# Mutations in a minibinder against an acylphosphatase-like protein

The target was an archaeal acylphosphatase-like domain-containing protein.

Target sequence: MRKAVKIQITGPIQPLFFKRFIKDKADKLNIRGFIREIPTATTDKKIEIFIEGDEPDVNAMAEICKIGPSQSNMRKIEEKTETFQNFRDFKILNN

Starting binder: SLSLKEAKKKADSGEDEDNVTDEEFAAASELRAILQKLIASGGKGAKELKKEFDAKAKAYRKKFKDSPAFLGVADDLTESFEAALAQ

Structure prediction before any mutation:
């Protein structure tokens, strides 16, 4: 069964360490999609993650994203089912 | 906002865009590790940890002076370190 989800996380996150952590995990699980930082006007950071693939792998990856590395304190987490896009791999994007 | 179709086009057309080399990331990780020790200790040994952090941060800021991305992360870590000391 195929699944695609978009996750948006808001909180006092250091974006470099978070994005590298998620990239490593996605690559190890063969999850496809992207991660990017969304510009905000506040001191909290906002991160957008899109993941797609086989449903059990996507579910496992989604939990990793919502936990983050050990120092993550996420103020807000939003998850939404999305249509499959057929990404070739997992990428860190600038926008 | 970036649509999923636009994101796919960007992802398919290029490399990862985090603008930090592996060497710069390793340096930033060293600084973060010292910060994590301060937080975990509850402030015990703070003077020694501050000496270590300041010395390494100074050396890495000099080494990577032409990398705005590294300098930005170093600034963030320094602010976090000072905040942890104030507790």
């Amino acid at each position: 069964m195929r699944k695609a989800v978009k996750i948006q996380i808001t909180g006092p996150i250091q974006p470099l360490f978070f994005k590298r952590f998620i990239k490593d995990k996605a690559d190890k699980l063969n999850i496809r999609g992207f991660i990017r930082e969304i510009p905000t006007a506040t001191t909290d950071k906002k991160i957008e993650i899109f993941i797609e693939g086989d449903e059990p792998d996507v579910n496992a990856m989604a939990e990793i994203c919502k936990i983050g590395p050990s120092q993550s304190n996420m103020r807000k987490i939003e998850e939404k089912t999305e249509t499959f896009q057929n990404f070739r791999d997992f990428k860190i994007l600038n926008n | 906002s970036l649509s999923l179709k636009e994101a796919k086009k960007k992802a398919d057309s290029g490399e990862d865009e985090d603008n930090v080399t592996d060497e710069e990331f390793a340096a930033a990780s060293e600084l973060r590790a010292i910060l994590q020790k301060l937080i975990a200790s509850g402030g015990k040994g703070a003077k020694e940890l501050k000496k270590e952090f300041d010395a390494k941060a100074k050396a890495y800021r000099k080494k990577f002076k032409d990398s705005p991305a590294f300098l930005g992360v170093a600034d963030d870590l320094t602010e976090s370190f000072e905040a942890a000391l104030a507790q």

All structures and outcomes were computational predictions, and none was measured in the laboratory.

## A7L+D12E

In binder helix 1, Ala7 rested on target Phe34, and Asp12 on target Arg88. Modeling suggested that, upon A7L+D12E, the binder retained its affinity, so the starting design remained the current lead. Leu7 additionally reached target Arg36 and Leu93, and Glu12 stayed against target Arg88. Binder Leu2 lost target Arg36, possibly offsetting the added contact.

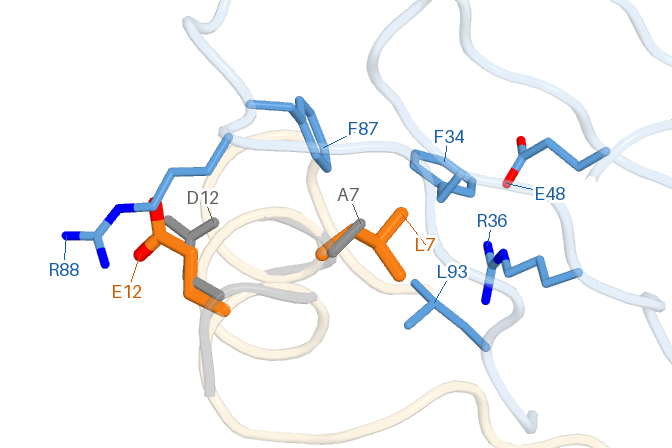
A7L+D12E near target Phe34, Arg36, Arg88 and Leu93, with old side chains gray, new ones orange and target residues blue. Here and below, any dashes link polar atoms that lie close in one sampled model; the discussion ignores those that don't recur across predictions.

## G14Q+E15W+R32N

Binder loop residues Gly14 and Glu15 grazed target Lys91, while Arg32 in helix 2 contacted target Phe17. Introducing G14Q+E15W+R32N gave much looser predicted binding. Gln14 engaged target Lys91 and Leu93, Trp15 stayed peripheral, and Asn32 kept target Phe17. Binder Glu17 lost its hydrogen bond to target Asn94, but the contacts did not readily explain so large a decline.

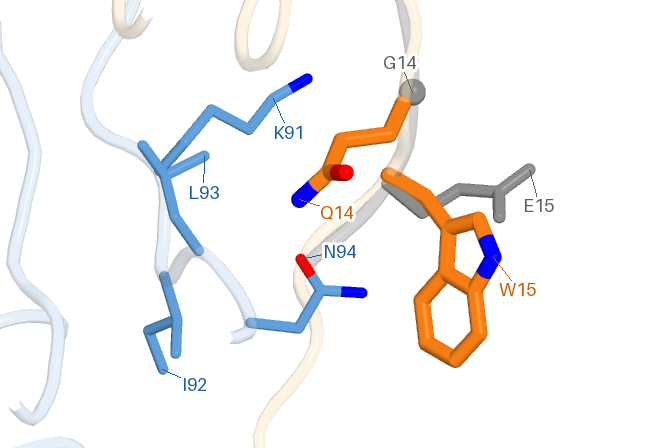
G14Q and E15W beside target Lys91 to Asn94.

## K5T+F25Y

Binder Lys5 brushed target Gln85, and Phe25 in helix 2 lay against target Leu16, Phe17 and Arg20. Given K5T+F25Y, the variant was expected to roughly equal the current lead. Both positions kept their contacts, suggesting that the aromatic site tolerated an added hydroxyl.

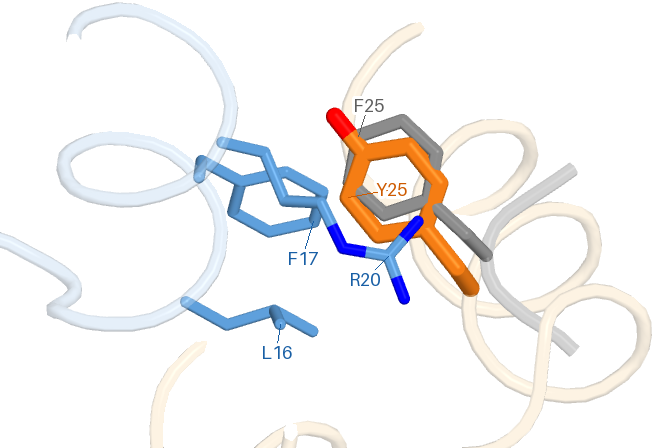
F25Y beside target Leu16, Phe17 and Arg20.

## A28Q+Q36N

In binder helix 2, Ala28 sat against target Phe17, and Gln36 skimmed target Ser70 and Gln71. With A28Q+Q36N, the complex was predicted to be far less stable. Gln28 still touched target Phe17, but binder Phe25 and Arg32 lost that ring. A longer side chain at position 28 may have crowded its neighbors away.

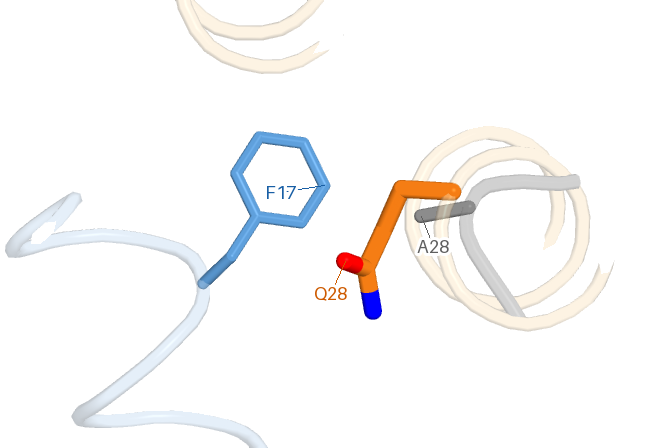
A28Q at target Phe17, with the old binder overlaid on the new pose.

## K10R+E17G

Binder Lys10 in helix 1 lightly touched target Leu93 and Asn95. Loop residue Glu17 contacted target Leu93 and hydrogen-bonded to the backbones of target Ile92 and Asn94. Modeling suggested that, upon K10R+E17G, the binder gained affinity, and this variant became the current lead. Arg10 now bonded to the target Asn94 backbone, a role suited to arginine's hydrogen-bond donors. Gly17 kept the bond to target Ile92, which required no side chain.

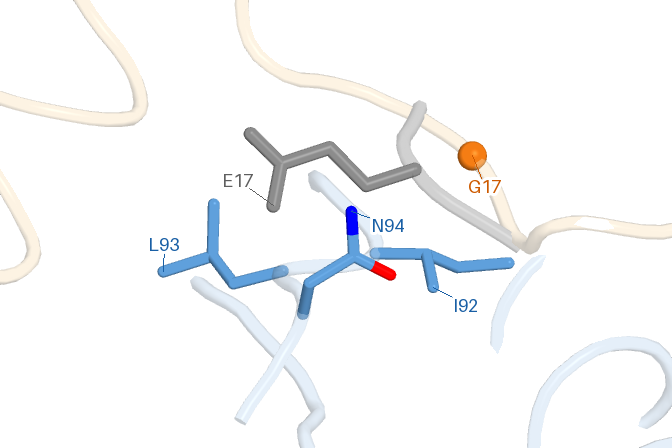
E17G beside target Ile92, Leu93 and Asn94.

## G17E+T21S

Binder Gly17 paired with the target Ile92 backbone, and Thr21 grazed target Arg20. Introducing G17E+T21S left predicted binding steady, and the current lead was kept. Glu17 recovered target Leu93 and Asn94 without net benefit, suggesting that the preceding gain owed more to Arg10 than to Gly17.

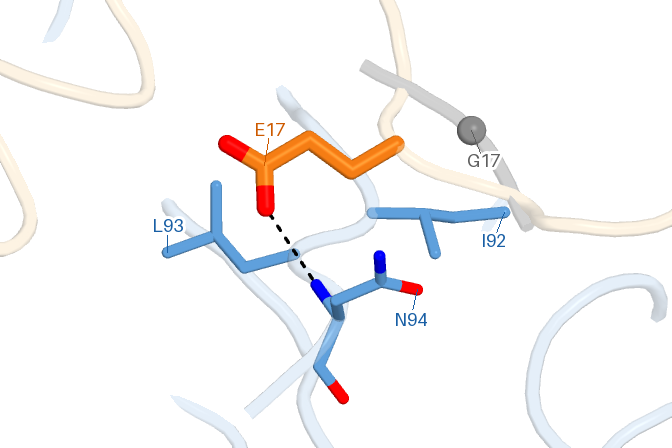
G17E beside target Ile92, Leu93 and Asn94.

## F25Y+G72K+D76N

Binder Phe25 contacted target Leu16, Phe17 and Arg20. In helix 4, Gly72 had no consistent partner and Asp76 hydrogen-bonded to target Gln14. Given F25Y+G72K+D76N, the variant was expected to surpass the current lead, and replaced it. Lys72 formed a salt bridge with target Glu37, Asn76 bonded through its backbone to target Gln14, and binder Glu79 paired with target Lys45. Since F25Y had appeared neutral earlier, the helix 4 mutations probably drove the gain, perhaps through better charge complementarity.

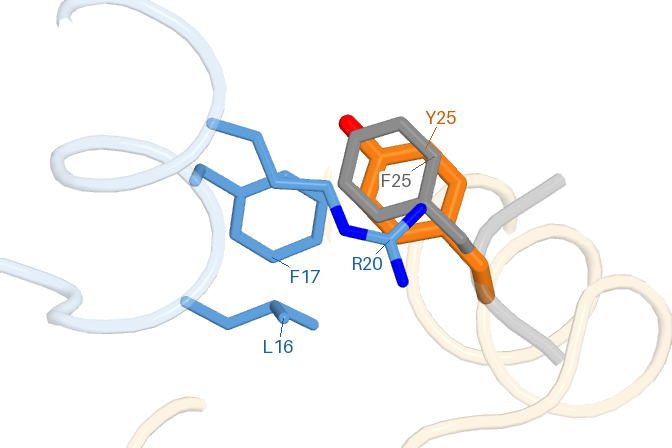
F25Y with target Leu16, Phe17 and Arg20.

## A7G+E15M

Binder Ala7 touched target Phe34, while Glu15 now contacted target Leu93 and bonded to the target Asn94 backbone. With A7G+E15M, the complex was predicted to be less stable. Both new residues made only glancing contact. Glycine removed a packing methyl group and methionine could not replace glutamate's polar interactions, so either might have been responsible.

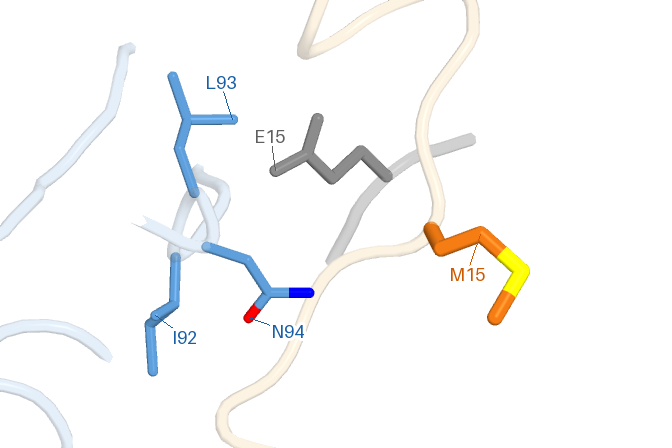
E15M near target Ile92, Leu93 and Asn94.

## K8I+R10V+V20E

Binder Lys8 lay along target Gln85, Asn86 and Phe87, Arg10 bonded to target Asn94, and loop residue Val20 rested on target Leu16. Modeling suggested that, upon K8I+R10V+V20E, the binder lost much of its affinity. No reliable pose emerged. Plausible causes included β-branched residues in helix 1 and a charge facing hydrophobic target Leu16.

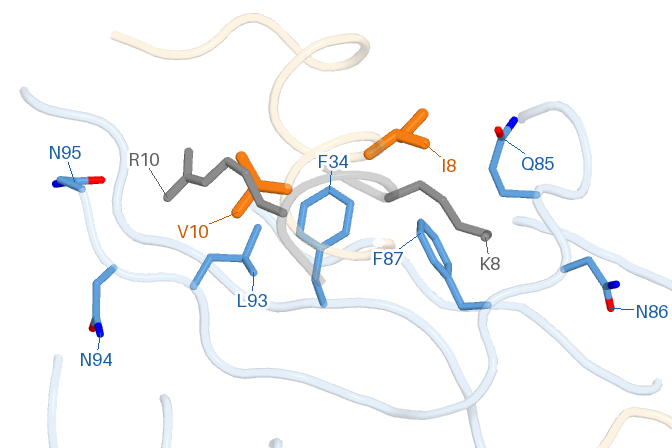
K8I and R10V with target Gln85 to Phe87 and Leu93 to Asn95.

## Y25F+K72Y

Binder Tyr25 contacted target Leu16, Phe17 and Arg20, and Lys72 paired with target Glu37. Introducing Y25F+K72Y produced little change in predicted binding, leaving the current lead in place. Phe25 kept the same partners, and Tyr72 leaned on and hydrogen-bonded to target Glu37. A neutral donor could apparently substitute for the salt bridge.

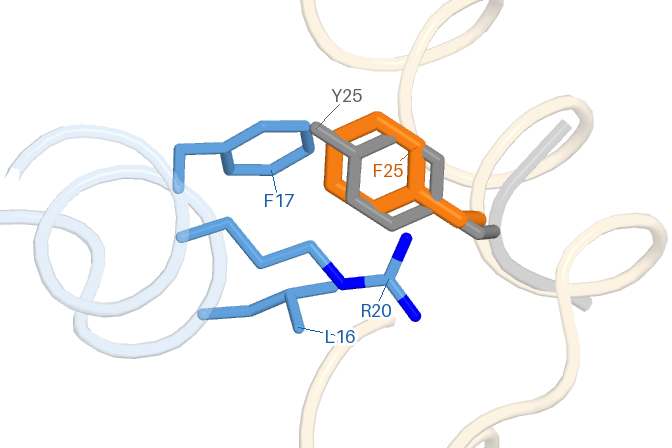
Y25F beside target Leu16, Phe17 and Arg20.

## L2P+A7L

Near the binder's N-terminus, Leu2 touched target Arg36 and Ala7 touched target Phe34. Given L2P+A7L, the variant was expected to outperform the current lead, and was carried forward. Leu7 spanned target Phe34, Arg36 and Leu93, while Pro2 also held target Arg36. Position 2 had lost that contact in A7L+D12E, so proline may have accommodated Leu7 better.

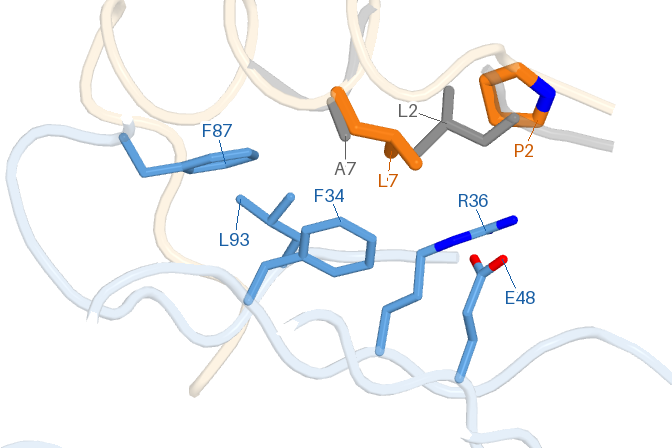
L2P+A7L near target Phe34, Arg36 and Leu93.

## K8L+T21E

Binder Lys8 ran along target Gln85 to Phe87, and Thr21 brushed target Arg20. With K8L+T21E, the modeled complex was far less stable. Leu8 kept only target Phe87, Glu21 had no steady partner, and binder Glu15 lost its bonds to target Asn94. Leucine probably lacked the reach and polarity suited to target Gln85 and Asn86.

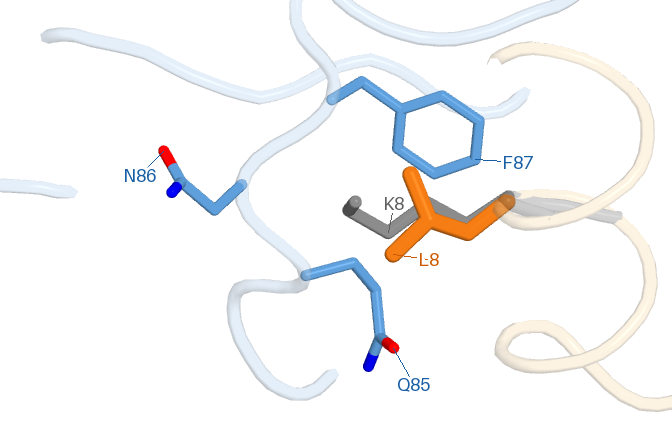
K8L beside target Gln85, Asn86 and Phe87.

## K8L+E15K+G17E

Binder Lys8 contacted target Gln85 to Phe87, Glu15 bonded to target Asn94, and Gly17 to target Ile92. Modeling suggested that, upon K8L+E15K+G17E, the binder lost affinity. Leu8 again kept only target Phe87, and Lys15 gave up target Asn94. Glu17 took over bonding to that residue, perhaps limiting the damage.

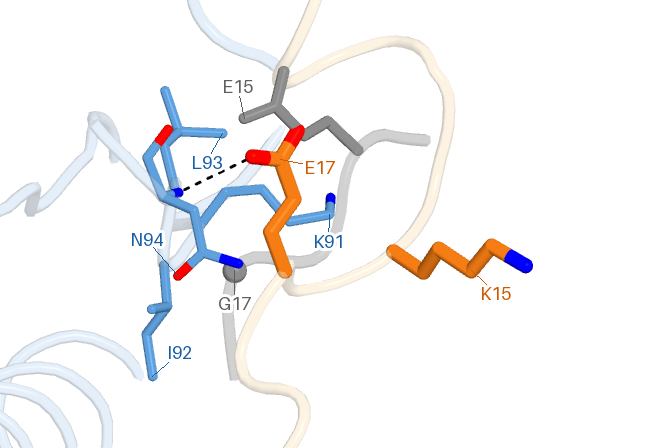
E15K and G17E beside target Lys91 to Asn94.

## L4M+D22Y

Binder Leu4 nestled among target Phe34, Phe50, Glu82 and Gln85, and Asp22 in helix 2 formed a salt bridge with target Arg20. Introducing L4M+D22Y gave far looser predicted binding. The binder could not be placed with confidence, so disturbed packing and the lost charge both remained possible causes.

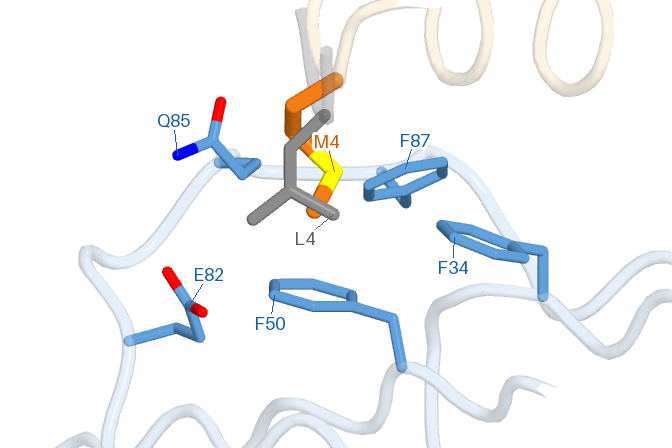
L4M with target Phe34, Phe50, Glu82 and Gln85.

## P2L+N19G+R32Y

Binder Pro2 touched target Arg36, Asn19 bonded to target Asn94, and Arg32 contacted target Phe17 while bonding to the target Ser70 backbone. Given P2L+N19G+R32Y, the variant was expected to fall short of the current lead. Leu2 only grazed its partner, Gly19 disengaged, and Tyr32 lay against target Gln14 and Phe17. Aromatic packing apparently did not make up for the lost interactions.

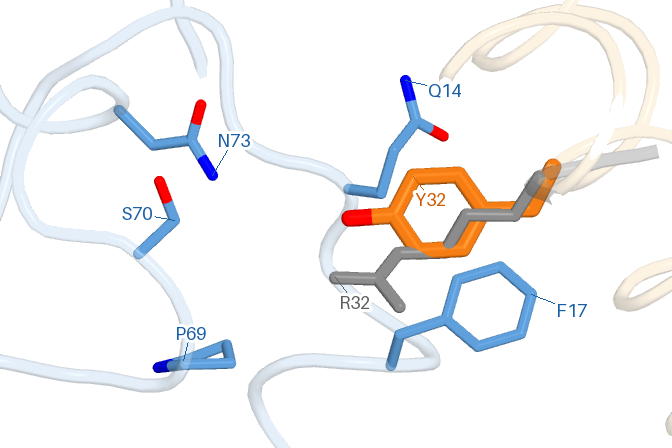
R32Y near target Gln14, Phe17 and Ser70.

## K8T+A28M

Binder Lys8 spanned target Gln85 to Phe87, and Ala28 faced target Phe17. With K8T+A28M, the complex was predicted to be much less stable. Thr8 retained only target Phe87. Met28 kept target Phe17, but binder Val20 and Tyr25 lost target Leu16. Lost reach at position 8 and crowding at 28 could both have contributed.

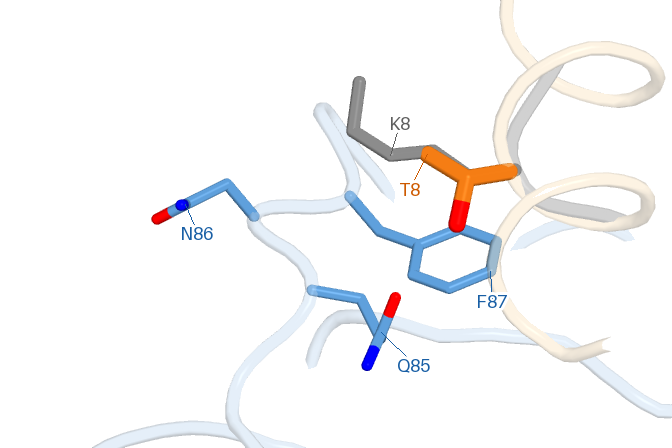
K8T beside target Gln85, Asn86 and Phe87.

## E15Y+A28E

Binder Glu15 engaged target Leu93 and Asn94, and Ala28 abutted target Phe17. Modeling suggested that, upon E15Y+A28E, affinity fell sharply. Tyr15 kept most contacts but lost the bond to the target Asn94 backbone, and binder Asp12 and Asp18 lost their salt bridges to target Arg88 and Arg20. Glu28 brought bulk and charge against target Phe17, probably a poor match.

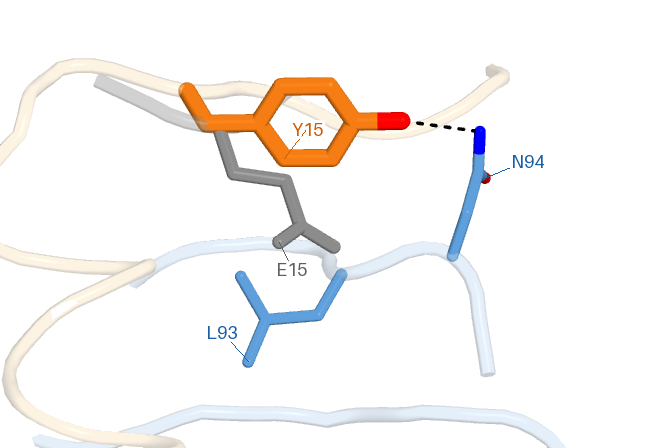
E15Y beside target Leu93 and Asn94.

## E15W+Q36D

Binder Glu15 hydrogen-bonded to target Asn94, and Gln36 to target Gln71. Introducing E15W+Q36D gave looser predicted binding. Both replacements merely skimmed the target, suggesting that tryptophan fitted the loop poorly, that aspartate was too short, or both.

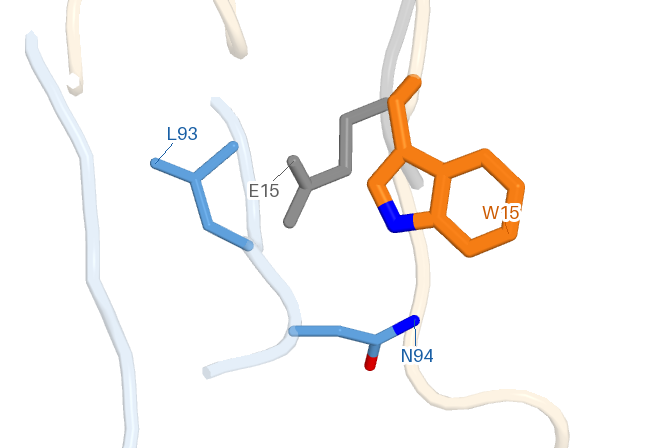
E15W beside target Leu93 and Asn94.

## L2P+A7L+K10R+E17G+F25Y+G72K+D76N

The best design combined K10R+E17G, F25Y+G72K+D76N and L2P+A7L. It was predicted to bind far better than the starting design, with a confidently modeled interface.

Final binder: SPSLKELKKRADSGEDGDNVTDEEYAAASELRAILQKLIASGGKGAKELKKEFDAKAKAYRKKFKDSPAFLKVADNLTESFEAALAQ

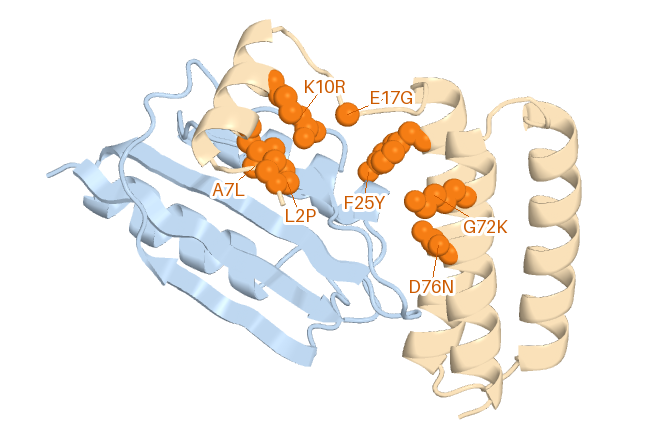
The final complex, with the target pale blue, the binder pale orange and mutated side chains as orange spheres.

## What the predictions favored

In binder helix 1, the predictions favored hydrophobic Leu4 and Leu7 against target Phe34, with Pro2 just ahead of the helix. They also favored a long Lys8 along target Gln85 to Phe87, and hydrogen-bonding Arg10 and Glu15 at target Asn94. Binder position 17 bonded through its backbone and accepted glycine or glutamate.

Around target Leu16 and Phe17, the favored binder presented nonpolar Val20, phenylalanine or tyrosine at 25, and a small Ala28. Its Asp18 and Asp22 complemented target Arg20, while its Arg32 and Gln36 bonded to target Ser70 and Gln71. In binder helix 4, a donor at 72, lysine or tyrosine, suited target Glu37.

Because mutations were always combined, individual effects remained inferences. The predictions most consistently disfavored variants that enlarged binder Ala28, shortened binder Lys8 or replaced binder Glu15.